Engineer: The target is a thermonuclease family protein from Streptosporangiaceae, possibly a single domain of it: MYAATVAKVVDGDTLDLVVDLGFGTSHKIRARLVGVYAPELGAAEGKGEQAAEFTRAWAAEHGPVLTVRTFRDRKERYGRYLATITSADGASLGEALVAAGHATTAP

The starting design is a 76-residue minibinder: SSRMLREMRIAILQAQIKAYRKIAARLTERLEREFDRSKEDTEESQRRINALLRRITRVGRVIVFLKRRIRALEAQ

Predicted starting complex, target first:
């Protein structure tokens, strides 16, 4: 697990993070929430933008420092890490998106 | 009166959290700008990012502490 700060919300289930690796080092990653599927930007009825705004609001409420767990530390095709993102208090972003109706657990 | 004093203490802590979130938002906006300059990953860029992260981490620790104080008051 790593401490991370959100640099930018790309869409509802995709975030640009700066991850603290310790020893005064950091790494920029694009994280994709594992097992959670939000509408993309440009989806019908503005649903992608609504999901992205939910994620921005969630990060502002529960940040600025979050906990990131990456899976197998590999990039899928040029730079996305599959990840879970939780607050210091254990709240899950992926679960919050699903509960709010901004994401599903099936593609 | 003790319920009212507890509610007042919680409100003060919530106002402090709001103030620290504004500081964090400004620092995070600077972090986003440094992140977007990622076409060249220079030592200078990395140093600026790390300095921002240290400041953000300090603010984040204060916020976590204040939230824990609120939860302790709510459990009374």
């Amino acid at each position: 697990m790593y401490a991370a700060t959100v640099a930018k919300v790309v869409d509802g289930d995709t975030l640009d993070l700066v991850v603290d690796l310790g020893f005064g080092t950091s790494h920029k990653i694009r994280a994709r929430l594992v097992g959670v599927y939000a509408p993309e930007l440009g989806a019908a009825e503005g649903k992608g933008e609504q999901a992205a705004e939910f994620t921005r609001a969630w990060a502002a409420e529960h940040g600025p420092v979050l906990t990131v767990r990456t899976f197998r530390d590999r990039k899928e095709r040029y730079g996305r890490y599959l990840a879970t993102i939780t607050s210091a208090d254990g709240a899950s972003l992926g679960e919050a998106l699903v509960a709010a109706g901004h994401a599903t657990t099936a593609p | 009166s003790s319920r009212m004093l507890r509610e007042m203490r919680i409100a003060i802590l919530q106002a402090q959290i709001k103030a620290y979130r504004k500081i964090a938002a400004r620092l995070t906006e600077r972090l986003e700008r440094e992140f977007d300059r990622s076409k060249e990953d220079t030592e200078e860029s990395q140093r600026r990012i790390n300095a921002l992260l240290r400041r953000i981490t300090r603010v984040g620790r204060v916020i976590v502490f204040l939230k824990r104080r609120i939860r302790a008051l709510e459990a009374q």

Where does it sit?

Analyst: Every structure and binding effect here is a model's prediction, not an experimental finding. Two binder helices, joined by a loop, lie across the target's strands. The binder's L31, F35 and L53 gather around target V18, while its A24 and I56 meet target P64. Polar contacts surround them: binder N50 reaches target G24 and S26, binder R21 and K67 reach target E61, and binder D36 and R71 pair with target K8 and D89, respectively.

Engineer: Does S38H confer improved recognition of the target?

Analyst: No, predicted recognition worsens. S38, in the binder's loop, only grazes target K28, and histidine makes no lasting contact. The larger ring may suit the loop less well, though so small a contact change explains little. The starting design remains the baseline.

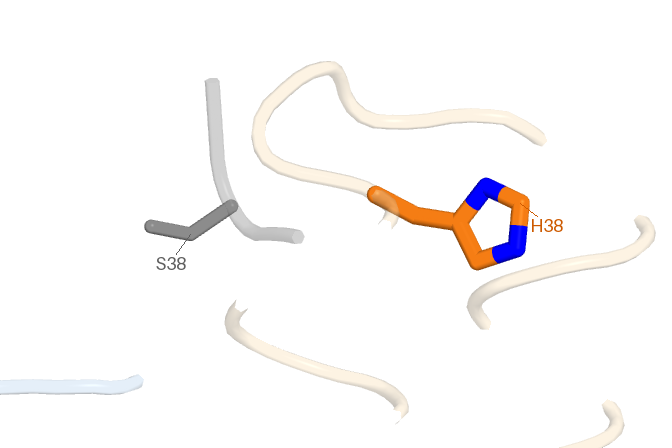
S38H with the old binder laid onto the new pose, the old side chain gray and the new one orange; target residues, blue in the close-ups, are too distant to appear here. Dashes in these pictures mark polar contacts in a single prediction; some don't hold up in repeat predictions, and the text doesn't count them.

Engineer: Tell me whether the E32W variant gains or loses affinity for the target.

Analyst: It loses predicted affinity. E32, in the binder's first helix, rests against target A7 and K8. Tryptophan keeps A7 but trades K8 for K28, and binder D36 loses its salt bridge to K8. A bulky, neutral ring seems a poor replacement for an acid beside that lysine. E32 stays.

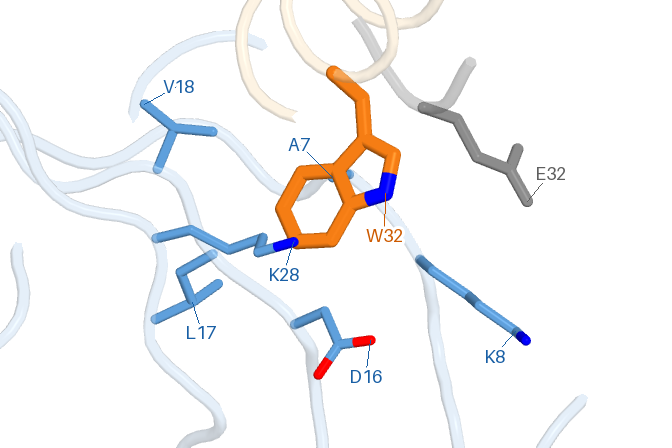
E32W with target A7, K8, D16, V18 and K28.

Engineer: Would you be able to tell me whether R21Q damages the interface?

Analyst: No, it likely benefits binding in the model. In the first helix, R21 lies against target E61, forms a salt bridge with it and hydrogen-bonds to the backbone of target A60 and E61. Glutamine keeps only the E61 backbone bond, but binder K67 gains a salt bridge to E61. Perhaps the shorter, neutral side chain leaves that acid free for the lysine. This variant becomes the baseline.

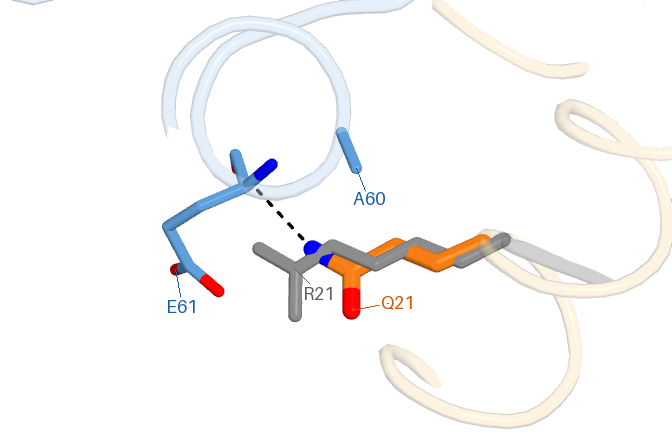
R21Q with target A60 and E61.

Engineer: Do A24Y, I56A and K67P together improve recognition?

Analyst: No, predicted recognition worsens sharply, and the model cannot place the binder reliably. In the baseline, A24 in the first helix and I56 in the second flank target P64, I56 also meets target T5, and K67 holds target E61. Tyrosine may crowd the site, alanine may leave a gap, and proline both removes a charge and tends to disrupt helices. Their effects cannot be separated, and none is kept.

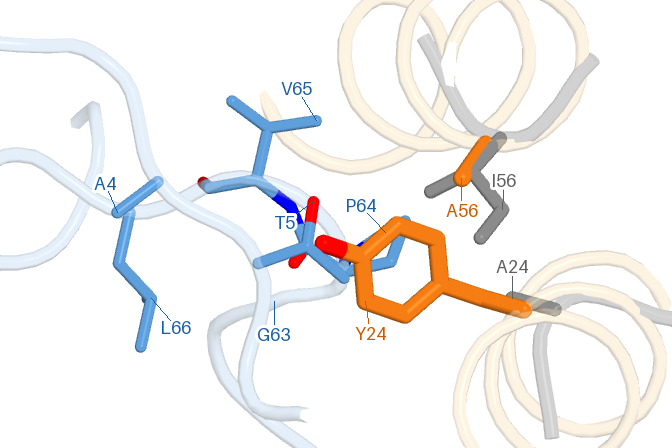
A24Y and I56A laid onto the earlier design's pose, with target T5, G63, P64 and V65.

Engineer: Does the K67H variant gain or lose affinity?

Analyst: It loses a great deal of predicted affinity. From the second helix, K67 gives target E61 both a salt bridge and a backbone hydrogen bond. With histidine, no dependable binding arrangement emerges. Histidine is shorter and mostly neutral, which suggests that lysine's reach and charge matter here. K67 stays.

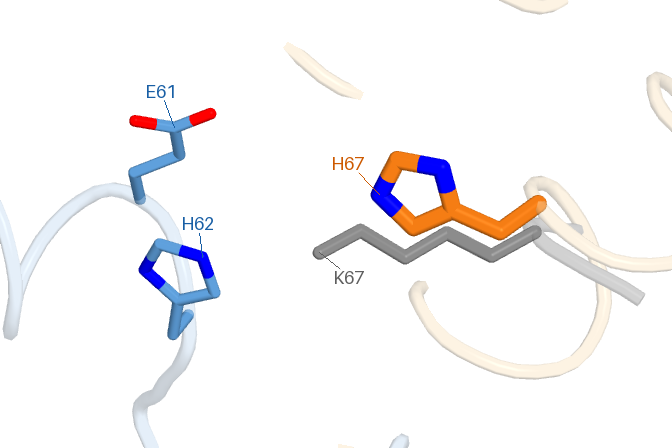
K67H with target E61 and H62.

Engineer: Can you tell me whether I63V damages the interface?

Analyst: Yes, predicted binding suffers badly. I63, in the second helix, brushes target G63 and P64, whereas valine brushes only G63. Binder I49 also settles against target V18 and K28. These modest shifts hardly account for so large a drop, though isoleucine might help seat the helices. The baseline stands.

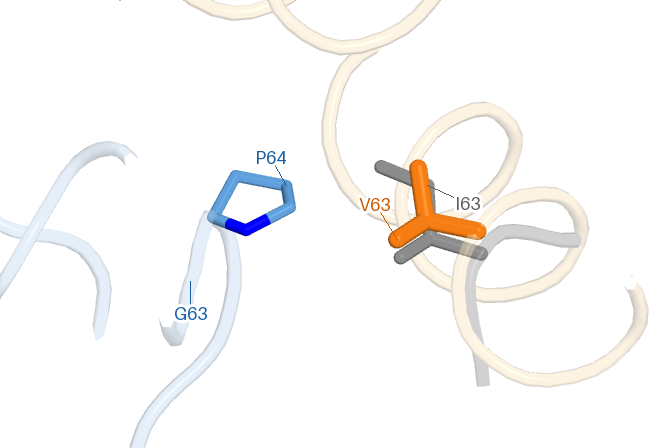
I63V with target G63 and P64.

Engineer: Does combining L31Q, E34D and I56V improve recognition?

Analyst: No, predicted recognition is far worse, and the binder's placement becomes uncertain. Binder L31 covers target T5, A7 and V18, nearby E34 skims target K28, and I56 spans target T5 and P64. A polar amide on that largely nonpolar patch is a plausible cost, but shortening the other two side chains may also contribute. All three are dropped.

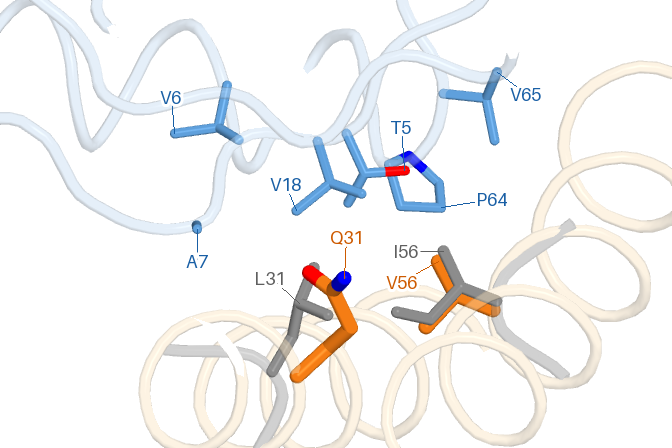
I56V and L31Q laid onto the earlier design's pose, with target T5, A7, V18 and P64.

Engineer: Tell me whether F35M gains or loses affinity.

Analyst: It loses heavily in predicted affinity. F35, late in the first helix, spreads over target A7, D16, V18 and K28. Methionine retains only V18 and K28. Both side chains are hydrophobic, so the ring's broad, rigid face is probably what suits this stretch of sheet. F35 stays.

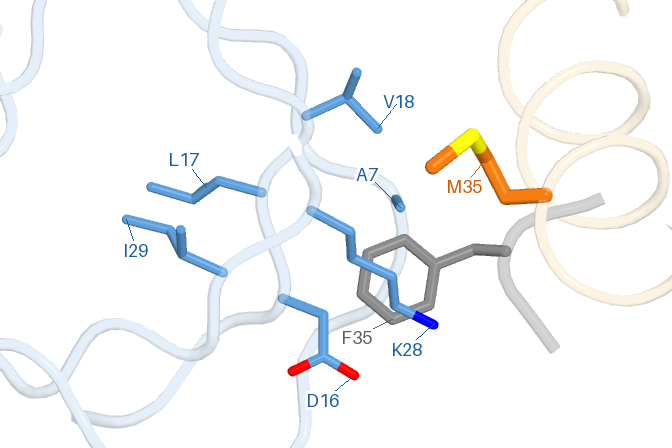
F35M with target A7, D16, V18 and K28.

Engineer: Would you be able to tell me whether I63Y harms the interface?

Analyst: Yes, binding is expected to suffer severely. Isoleucine has only light contact with target G63 and P64, yet with tyrosine the model finds no convincing fit. Since the smaller valine also fares much worse, this position may need isoleucine's particular size and shape. The baseline is unchanged.

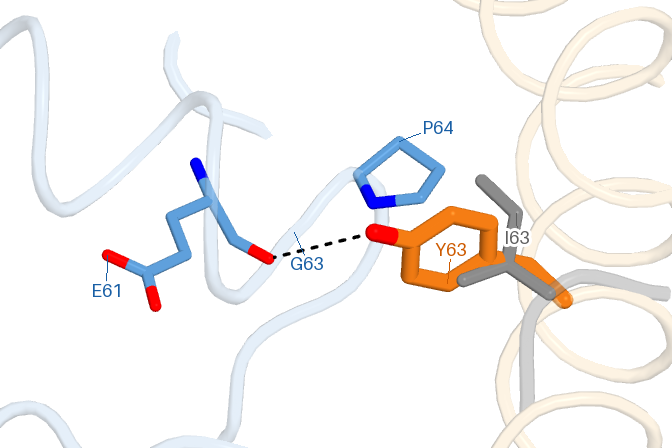
I63Y with target E61, G63 and P64.

Engineer: Does V64A confer improved recognition?

Analyst: No, computed recognition worsens. V64, in the second helix, just reaches A88 in a target loop, and alanine has no persistent contact. Even this marginal nonpolar contact may be useful, so valine stays.

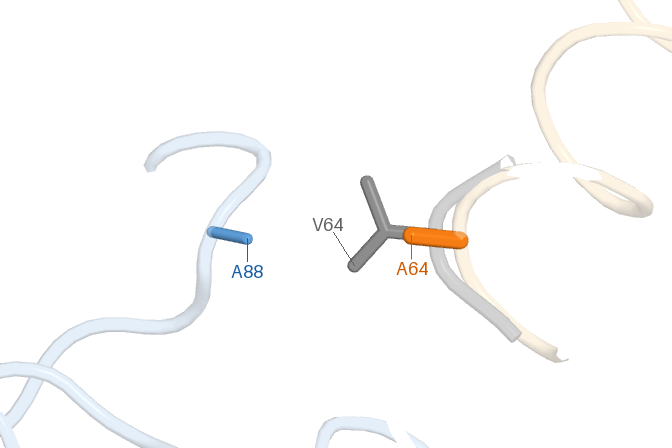
V64A with target A88.

Engineer: Does the N50Q variant gain or lose affinity?

Analyst: It loses affinity in the prediction. N50, in the second helix, hydrogen-bonds to target S26 and to the backbone of target G24. Glutamine keeps only the S26 bond. Its extra methylene probably moves the amide out of position to serve both. N50 stays.

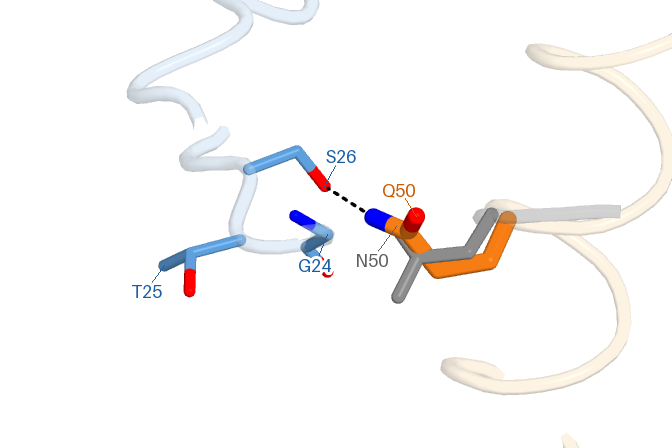
N50Q with target G24, T25 and S26.

Engineer: Can you tell me whether I49S damages the interface?

Analyst: Yes, modelled binding suffers. I49, in the second helix, lightly contacts target V18, S26 and K28, and serine holds none of them consistently. A small polar residue presumably leaves this edge of the hydrophobic patch uncovered. I49 stays.

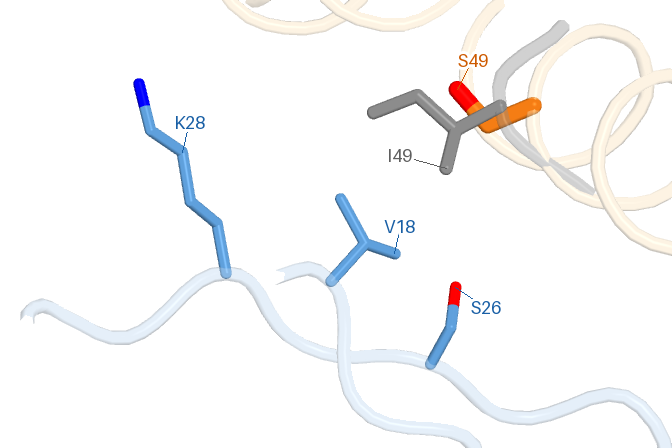
I49S with target V18, S26 and K28.

Engineer: Does I56L improve recognition?

Analyst: No, predicted recognition declines. Binder I56 bridges target T5 and P64, while leucine meets only P64. The two side chains are the same size, so the location of the branch likely matters. The baseline keeps isoleucine.

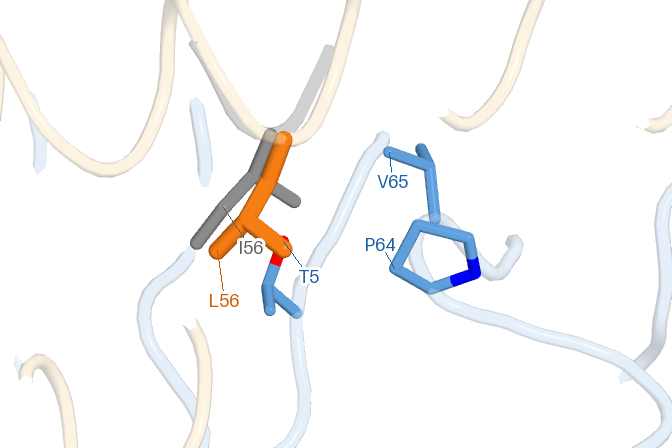
I56L with target T5, P64 and V65.

Engineer: Tell me whether a variant with K18Y, L31E and Q46H gains or loses affinity.

Analyst: It loses much of its predicted affinity, with no trustworthy model of the complex. In the baseline, binder K18 has no regular target partner, L31 covers target T5, A7 and V18, and Q46, in the second helix, hydrogen-bonds to the side chain and backbone of target S26. Burying a charge at position 31 could be costly, echoing the variant with glutamine there, but neither variant isolates that position. None of these is carried forward.

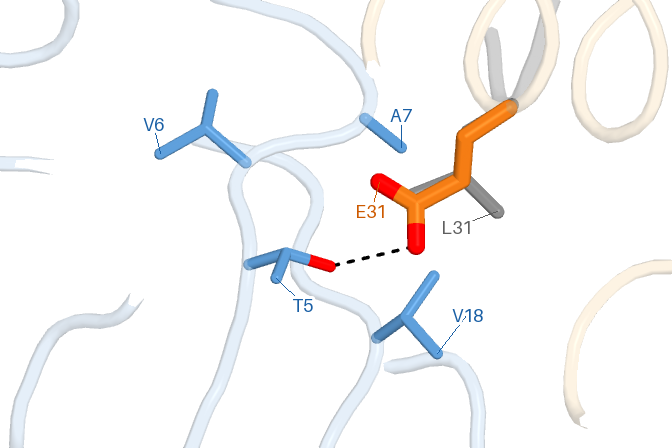
L31E with target T5, V6, A7 and V18.

Engineer: Would you be able to tell me whether E32D, D41L and Q46E together damage the interface?

Analyst: Yes, predicted binding suffers greatly. Like tryptophan earlier, D32 keeps target A7 but leaves K8, here forming a salt bridge with target K28. Loop position 41 has no stable contact before or after. E46 gives up both bonds to target S26 and merely skirts G24, and binder N50 loses S26 too. Binder Q21, T28 and D36 gain contacts with target A60, T5 and K28, respectively, which apparently do not compensate. No single substitution can be blamed, and the baseline stands.

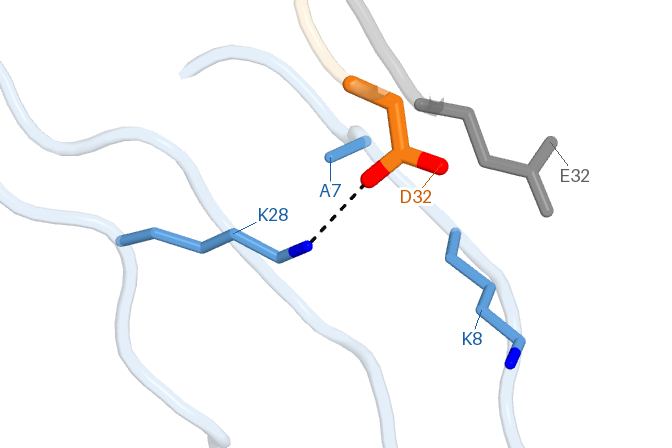
E32D with target A7, K8 and K28.

Engineer: Do T28I, K39P and E43P together confer improved recognition?

Analyst: Yes, predicted recognition improves. T28, in the first helix, only grazes target T5, V6 and A7, while isoleucine nestles against T5 and P64. In the loop, P39 lightly meets target K28, where K39 has no steady partner. Position 43, early in the second helix, stays clear of the target. Isoleucine may extend the hydrophobic contact and the prolines may stiffen the turn, but the credit belongs to the set. This variant becomes the baseline.

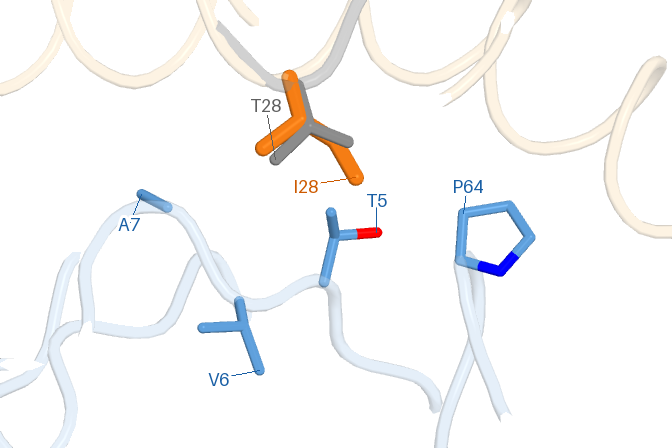
T28I with target T5, V6, A7 and P64.

Engineer: Which design is best overall?

Analyst: The one carrying R21Q, T28I, K39P and E43P. Its predicted binding is far better than the starting design's, and its interface is modelled with confidence. The sequence is: SSRMLREMRIAILQAQIKAYQKIAARLIERLEREFDRSPEDTPESQRRINALLRRITRVGRVIVFLKRRIRALEAQ

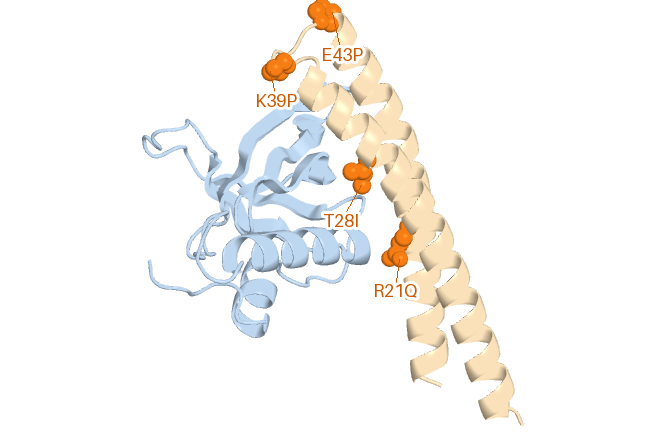
The whole final complex, target pale blue and binder pale orange, with side chains that differ from the start as orange spheres.

Engineer: What does this target want from a binder?

Analyst: The predictions favor a closely fitted hydrophobic center. Target T5, A7, V18 and P64 are covered by the binder's aromatic F35, aliphatic I28, L31, L53 and I56, and small A24. Binder I49, I63 and V64 are worth keeping at the margins.

Around that center, they favor polar side chains of the right length. Binder Q46 and N50 bond to target S26, with N50 also reaching G24. Neutral Q21 and positive K67 hold target E61, joined in the final model by binder K18. Binder E32 lies beside target K8, and R71 pairs with target D89. Target K28 takes hydrogen bonds from binder S45 and the loop backbone at S38 and E40, plus a salt bridge from D41.

The predictions discourage replacing the ring at binder position 35, putting histidine at 38 or 67, resizing 63 and, less certainly, making 31 polar. Even conservative substitutions such as N50Q and I56L cost predicted affinity, so shape appears to matter as much as chemical class.